An exposed β-strand edge poses a mixed chemical problem: its backbone needs hydrogen-bond partners, while the side chains around it interleave hydrocarbon with charges of both signs. The target offering this site is the HicB-like antitoxin domain-containing protein of Parcubacteria group bacterium Gr01-1014_106, and the binder is a 91-residue miniprotein.

Target sequence: MPPTRHQEPVMGERTYTVVFEQDLETGRYIVTVPALRCVTEGETLEEARTMAREAIELELAALKEKGFPVPGETSRPPQPLVERIAVGVP

Starting binder: MRAKFRIGEFEFELDDDGSLTLETPTGRTYIIEVMGDPEITDEEFEEYEREVREELREEGVEDLDVSELDRKDFKALLEAFYIIRRRRARQ

Every structure and binding outcome here comes from prediction, not measurement.

Initially, the binder's fourth strand pairs through Thr29, Ile31, Glu33 and Met35 with the backbone of target Gln22, Phe20, Val18 and Tyr16, respectively. Its second helix lies against target Thr15, Thr17, Val19 and Glu73. All replacements are in the binder, and each variant is made from and compared with the parent, the best design up to that point.

## Arg28Leu

Arg28, in the fourth strand, forms a salt bridge with target Glu21. For Arg28Leu, the model expects binding to fall sharply. Leucine contacts target Glu21 and Leu24 but cannot pair charges, and binder Lys75 loses a hydrogen bond to target Thr15. The new packing probably fails to compensate for these polar interactions.

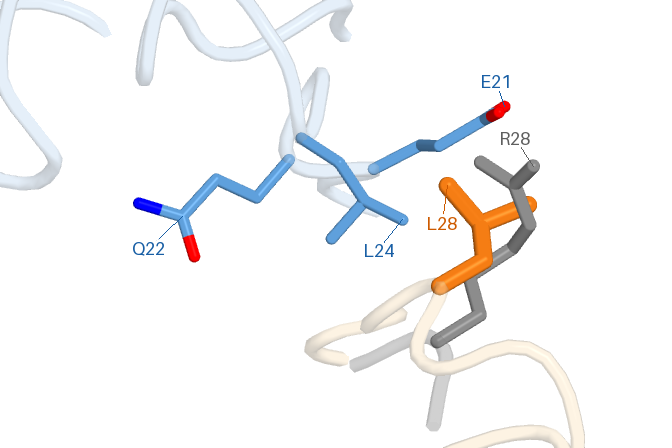
Arg28Leu beside target Glu21, Gln22 and Leu24, with the old side chain gray, the new one orange and target residues blue. Dashes in these pictures mark polar contacts in a single prediction; a bond that most other predictions lack is treated as absent in the text.

## Gly36Asp

Loop residue Gly36 only grazes target Arg14 and Thr15. With Gly36Asp, the predicted association seems to deteriorate greatly. No reliable complex emerges, despite the nearby positive charge. The loop may need glycine's small size or backbone freedom.

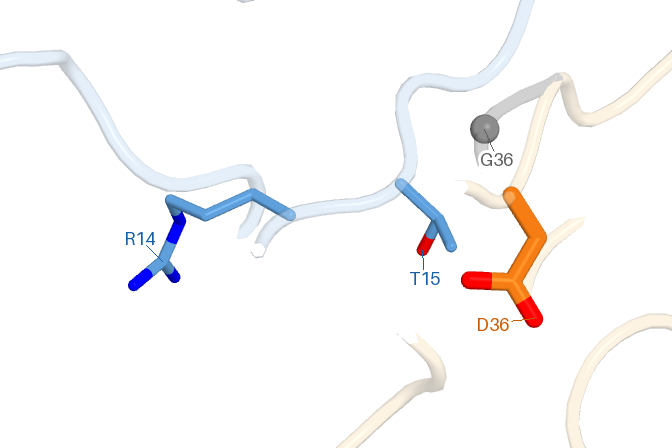
Gly36Asp laid onto the parent's pose, near target Arg14 and Thr15.

## Ser19Glu

Ser19, in the third strand, makes marginal contact with target Arg49. With Ser19Glu, the binder likely ranks far below the parent in predicted binding. Its placement becomes uncertain. One possibility is that the longer, acidic side chain crowds or repels binder Glu33, which already pairs with that arginine.

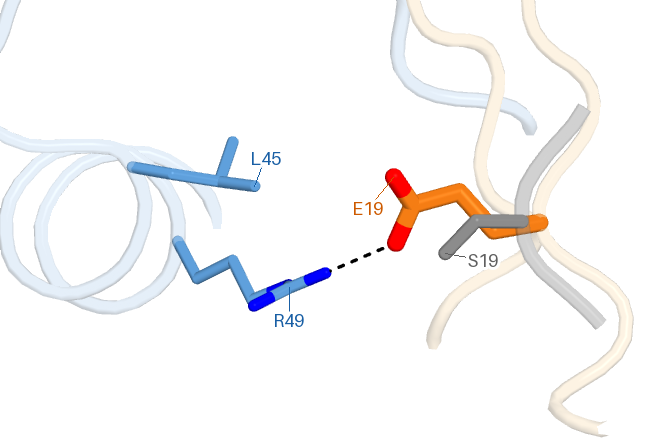
Ser19Glu with target Leu45 and Arg49.

## Ile40Val and Glu79Met

Loop residue Ile40 brushes target Thr15, while Glu79, in the second helix, rests on target Thr17 and Val19. The variant carrying Ile40Val and Glu79Met is predicted to be a weaker binder. Val40 has no persistent target contact, and Met79 keeps the old partners while adding target Pro77. Binder Lys75 loses a hydrogen bond to target Thr15 and its packing against target Glu73, which may contribute, but neither replacement can be singled out.

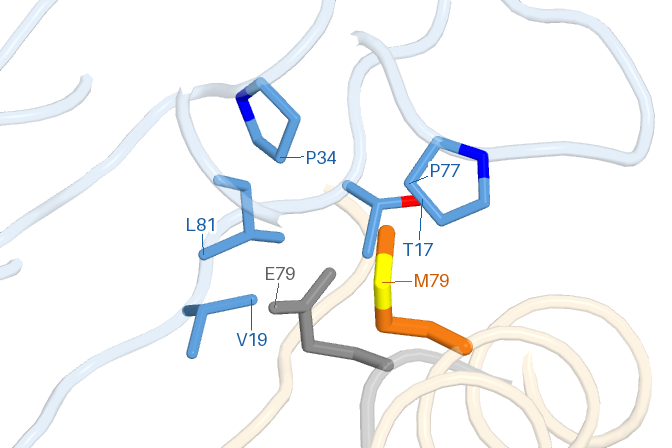
Glu79Met among target Thr17, Val19, Pro34, Pro77 and Leu81.

## Thr29Ile and Lys75Gln

Thr29 pairs backbones with target Gln22. Lys75, in the second helix, hydrogen-bonds to target Thr15 and forms a salt bridge with target Glu73. Introducing Thr29Ile and Lys75Gln gives tighter predicted binding, and both are carried forward. Ile29 preserves the backbone bond, while Gln75 hydrogen-bonds to target Thr17 and still touches target Glu73. Isoleucine's preference for strands or glutamine's new bond could explain the gain.

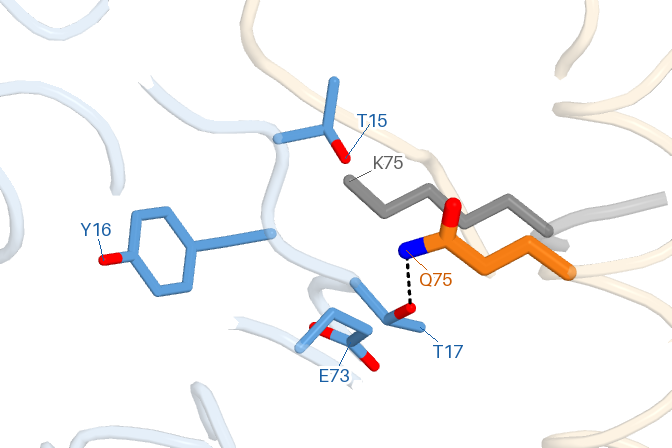
Lys75Gln with target Thr15, Tyr16, Thr17 and Glu73.

## Met35Asn and Lys72Tyr

Besides pairing with target Tyr16, Met35 nestles among target Met11, Val18, Phe20, Arg49 and Ala52. Lys72, in the second helix, just reaches target Thr15. For Met35Asn with Lys72Tyr, the model expects binding to fall steeply, and it finds no dependable arrangement. A short amide is probably ill suited to methionine's largely nonpolar surroundings, although the tyrosine may also matter.

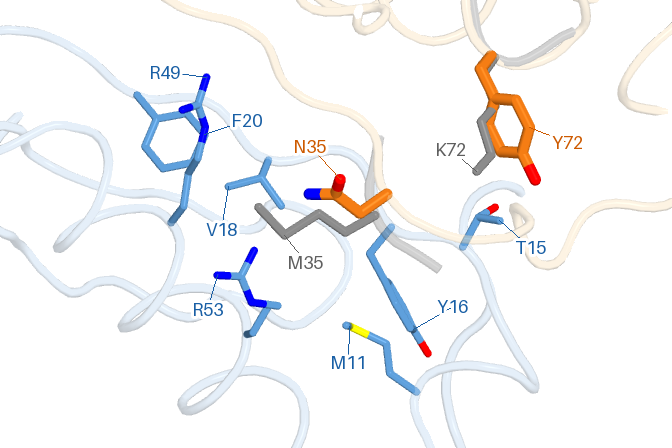
Met35Asn and Lys72Tyr laid onto the parent's pose, with target residues including Met11, Thr15, Val18, Phe20 and Arg49.

## Phe12Leu and Glu51Asp

Neither Phe12, in the second strand, nor Glu51, in the first helix, consistently touches the target. With Phe12Leu and Glu51Asp, the modelled association seems to deteriorate markedly. Both positions stay out of steady contact. Binder Tyr82 gains target Pro80, but binder Gln75 loses its bond to target Thr17. The contacts explain little; altered internal packing or aspartate's low helix propensity may unsettle the fold.

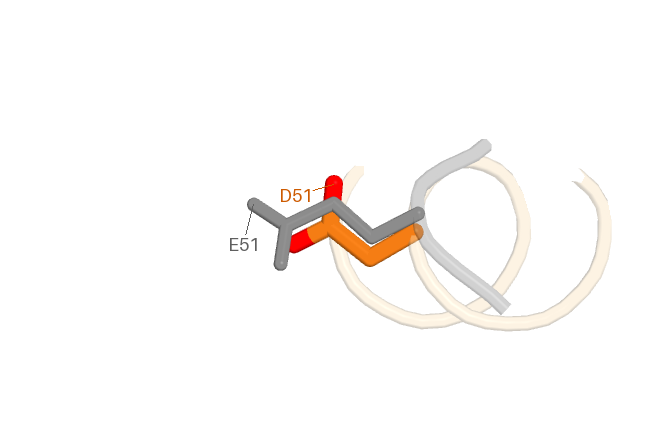
Glu51Asp, with no target residue near enough to draw.

## Pro38Gly and Tyr48Leu

Loop residue Pro38 lies against target Glu13, and Tyr48, in the first helix, against target Thr74. With Pro38Gly and Tyr48Leu, the binder likely ranks far below the parent in computed affinity. Its new contacts cannot be trusted. A looser loop, a missing aromatic ring or their combination could be responsible.

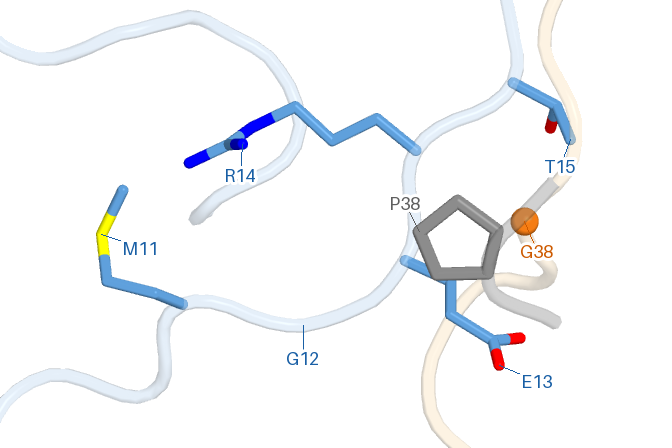
Pro38Gly beside target Met11 through Thr15.

## Pro38Gly

The same proline, next to target Glu13, is now replaced alone. The Pro38Gly variant is predicted to be a stronger binder and becomes the parent. Gly38 forms a backbone hydrogen bond with target Gly12, plausibly helped by the flexibility and amide hydrogen that proline lacks. The preceding loss therefore points to Tyr48Leu, at least in combination with this glycine.

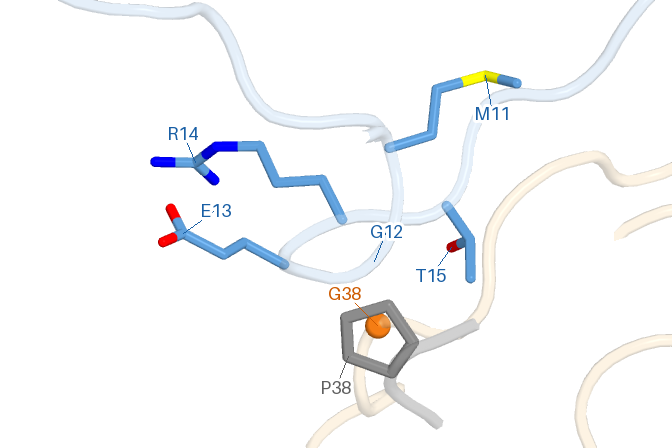
Pro38Gly with target Met11, Gly12, Glu13, Arg14 and Thr15.

## Ile32Leu

Ile32, midway along the fourth strand, lightly contacts target Thr17 and Val18. Introducing Ile32Leu gives much looser predicted binding, with no well-defined complex. Because the two residues are isomers, shape is the likely issue: isoleucine's β-branch may help hold the strand in its pairing geometry.

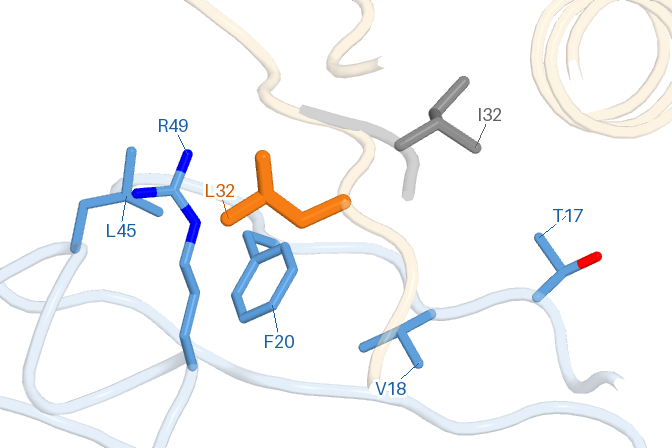
Ile32Leu laid onto the parent's pose, with target Thr17, Val18, Phe20, Leu45 and Arg49.

## Asp37Ser and Glu47Arg

Loop residue Asp37 skims target Met11, Gly12 and Arg14, whereas Glu47, in the first helix, has no regular target partner. For Asp37Ser with Glu47Arg, the model expects a large drop in binding. Ser37 grazes target Glu13, Arg14 and Thr15, Arg47 finds no steady partner, and binder Tyr82 leaves target Arg76. These modest changes leave the cause unclear, though a more positive binder may suit this arginine-bearing surface poorly.

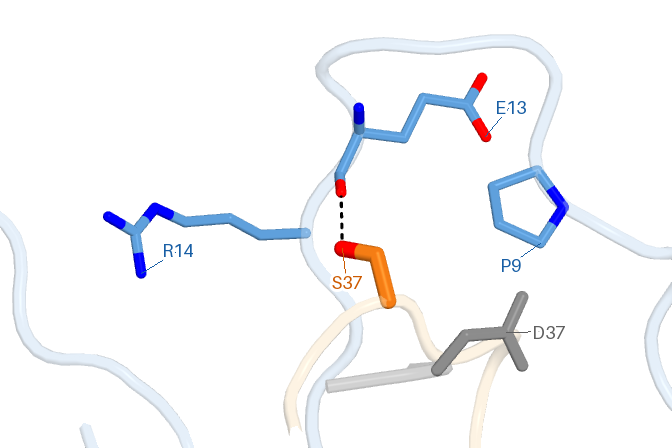
Asp37Ser near target Pro9, Glu13 and Arg14, with the parent laid onto the variant's pose.

## Ile29Val and Lys72Thr

Ile29 bonds to the backbone of target Gln22, and Lys72 sits at the fringe of target Thr15. With Ile29Val and Lys72Thr, the predicted association seems to hold, and the parent is retained. Val29 keeps the bond, while Thr72 makes no lasting target contact. Another β-branched residue apparently serves where the contact runs through the backbone.

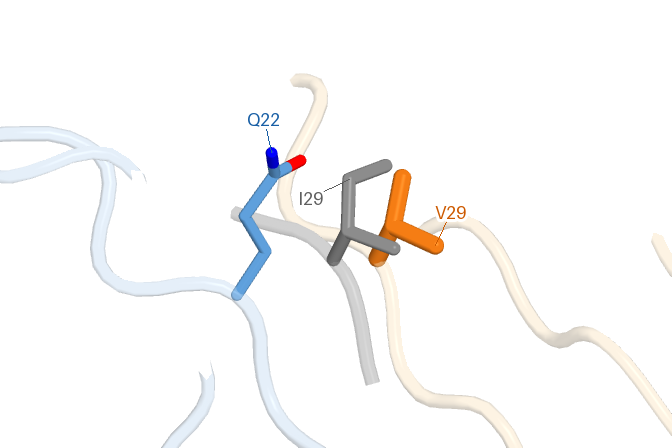
Ile29Val opposite target Gln22.

## Tyr30Asp

Tyr30, in the fourth strand, leans on target Glu21. With Tyr30Asp, the binder likely ranks far below the parent in predicted binding. The model cannot place it reliably. Aspartate removes the aromatic surface and would put like charges close together, both probably unfavorable.

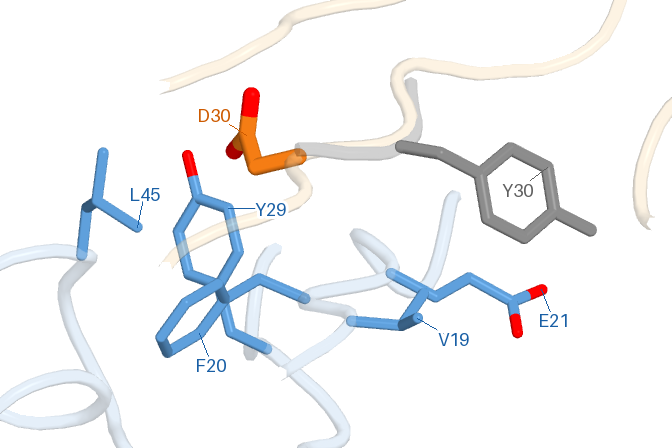
Tyr30Asp laid onto the parent's pose, with target Val19, Phe20, Glu21, Tyr29 and Leu45.

## Arg28Glu and Glu79Arg

In this parent, Arg28 touches target Leu24 and forms a salt bridge with target Glu21, while Glu79 touches target Thr17 and Val19 and forms one with target Arg76. The variant with Arg28Glu and Glu79Arg is predicted to be about equally effective and is not carried forward. Glu28 disengages, but Arg79 contacts target Thr17, Val19 and Pro34, hydrogen-bonds to that threonine and pairs with target Glu73. Binder Gln75 moves its hydrogen bond to the backbone of target Thr15, and binder Glu44 and Tyr82 lose contacts. Gains around position 79 may offset the losses.

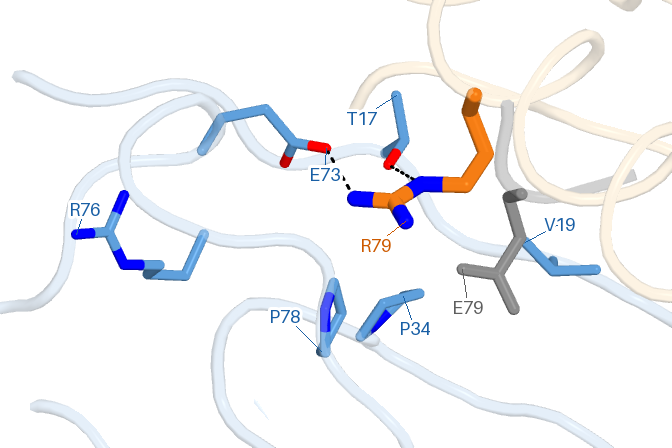
Glu79Arg among target Thr17, Val19, Pro34, Glu73, Arg76 and Pro78.

## Tyr30Glu

Tyr30, which lies against target Glu21, is here replaced by glutamate. Introducing Tyr30Glu gives far looser predicted binding, and the docking geometry is unresolved. As with aspartate, lost ring packing and charge repulsion are plausible causes, and the extra methylene offers no evident remedy.

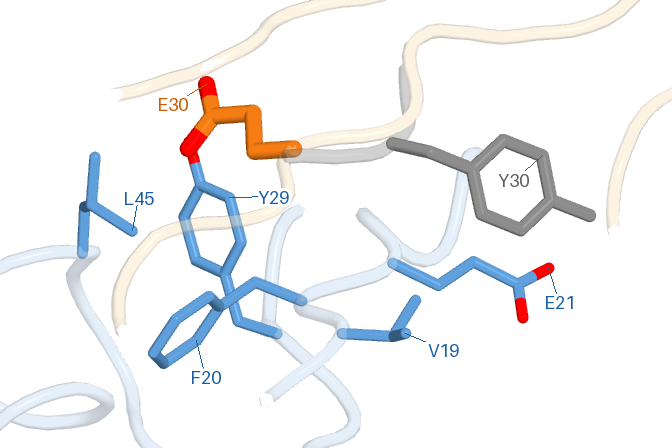
Tyr30Glu laid onto the parent's pose, with target Val19, Phe20, Glu21, Tyr29 and Leu45.

## Asp37Glu and Glu79Leu

Asp37 loosely borders target Met11, Gly12 and Arg14, and Glu79 meets target Thr17, Val19 and Arg76. For Asp37Glu with Glu79Leu, the model expects binding to fall substantially. Glu37 only brushes target Arg14. Leu79 contacts target Thr17, Val19 and Pro34 without a salt bridge. The hydrogen bonds from binder Ile29 to target Gln22 and from binder Gln75 to target Thr17 also vanish. Losing the charge at position 79 may loosen the wider interface, though its effect is not isolated.

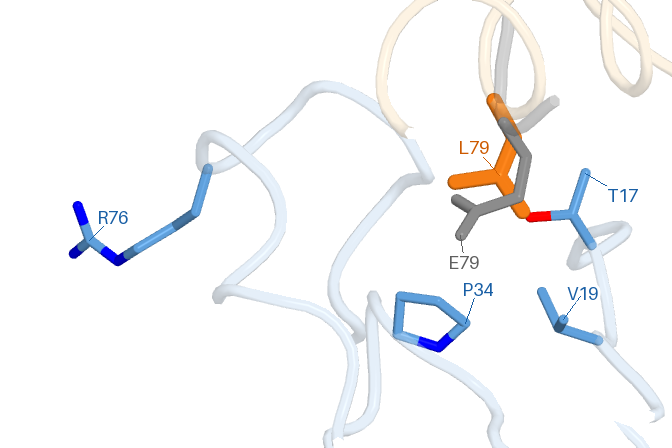
Glu79Leu with target Thr17, Val19, Pro34 and Arg76.

## Glu33Asp

Glu33 pairs backbones with target Val18, rests on target Phe20 and forms a salt bridge with target Arg49. With Glu33Asp, the computed association seems to deteriorate severely, leaving no credible pose. The charge is unchanged, so shorter reach toward the arginine or aspartate's poor strand propensity is the likelier cause.

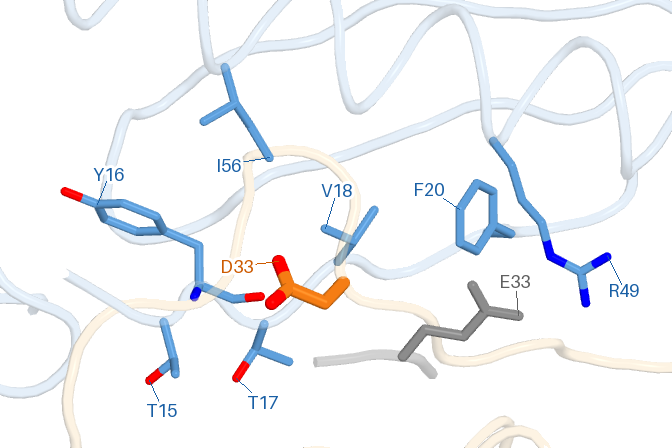
Glu33Asp laid onto the parent's pose, with target residues including Val18, Phe20 and Arg49.

## Glu79Ile

Glu79 lies across target Thr17 and Val19 and pairs its charge with target Arg76. With Glu79Ile, the binder likely ranks far below the parent in predicted affinity. Ile79 retains only target Thr17, and the pose shifts, separating binder Ile31, Glu33 and Glu44 from their packing against target Leu45, Arg49 and Thr74, respectively. Together with the other variants at this position, this suggests a preference for a long side chain with a charged tip.

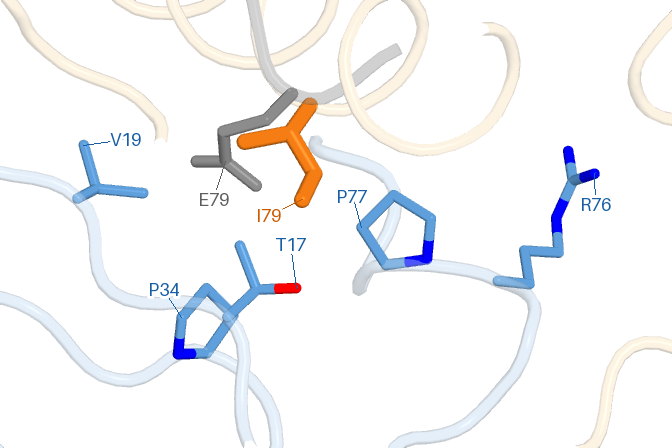
Glu79Ile with target Thr17, Val19, Pro34, Arg76 and Pro77.

## The resulting design

The best design carries Thr29Ile, Pro38Gly and Lys75Gln. It is predicted to bind far better than the starting binder, with a confidently modelled interface.

Final sequence: MRAKFRIGEFEFELDDDGSLTLETPTGRIYIIEVMGDGEITDEEFEEYEREVREELREEGVEDLDVSELDRKDFQALLEAFYIIRRRRARQ

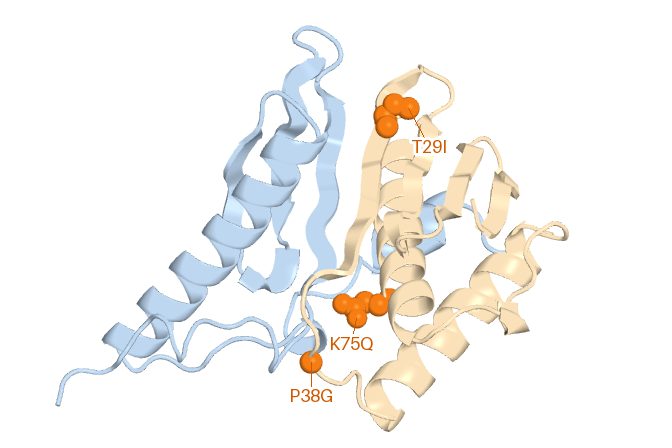
The whole final complex, with the target pale blue, the binder pale orange and side chains that differ from the start as orange spheres.

The predictions favor a binder strand that pairs with target Tyr16 through Gln22, extended by a backbone bond from binder Gly38 to target Gly12. Along that strand, they favor isoleucine or valine at position 29, an aromatic ring at 30 beside target Glu21, and isoleucine at 32. Hydrophobic Ile31 and Met35 of the binder cover the patch around target Phe20, and position 33 appears to need glutamate's full length beside target Arg49.

On the binder's helices, the favored arrangement has Tyr48 against target Thr74, Gln75 bonded to target Thr17, Ile83 on target Val19 and a long, charged residue at 79. Binder Glu79 with Arg28 fares about as well as the reversed pair. The predictions argue against acids at binder position 30, nonpolar replacements at 79, leucine at 28, glutamate at 19 and aspartate in place of Gly36. They also argue against treating conservative changes in the middle of the pairing strand as harmless.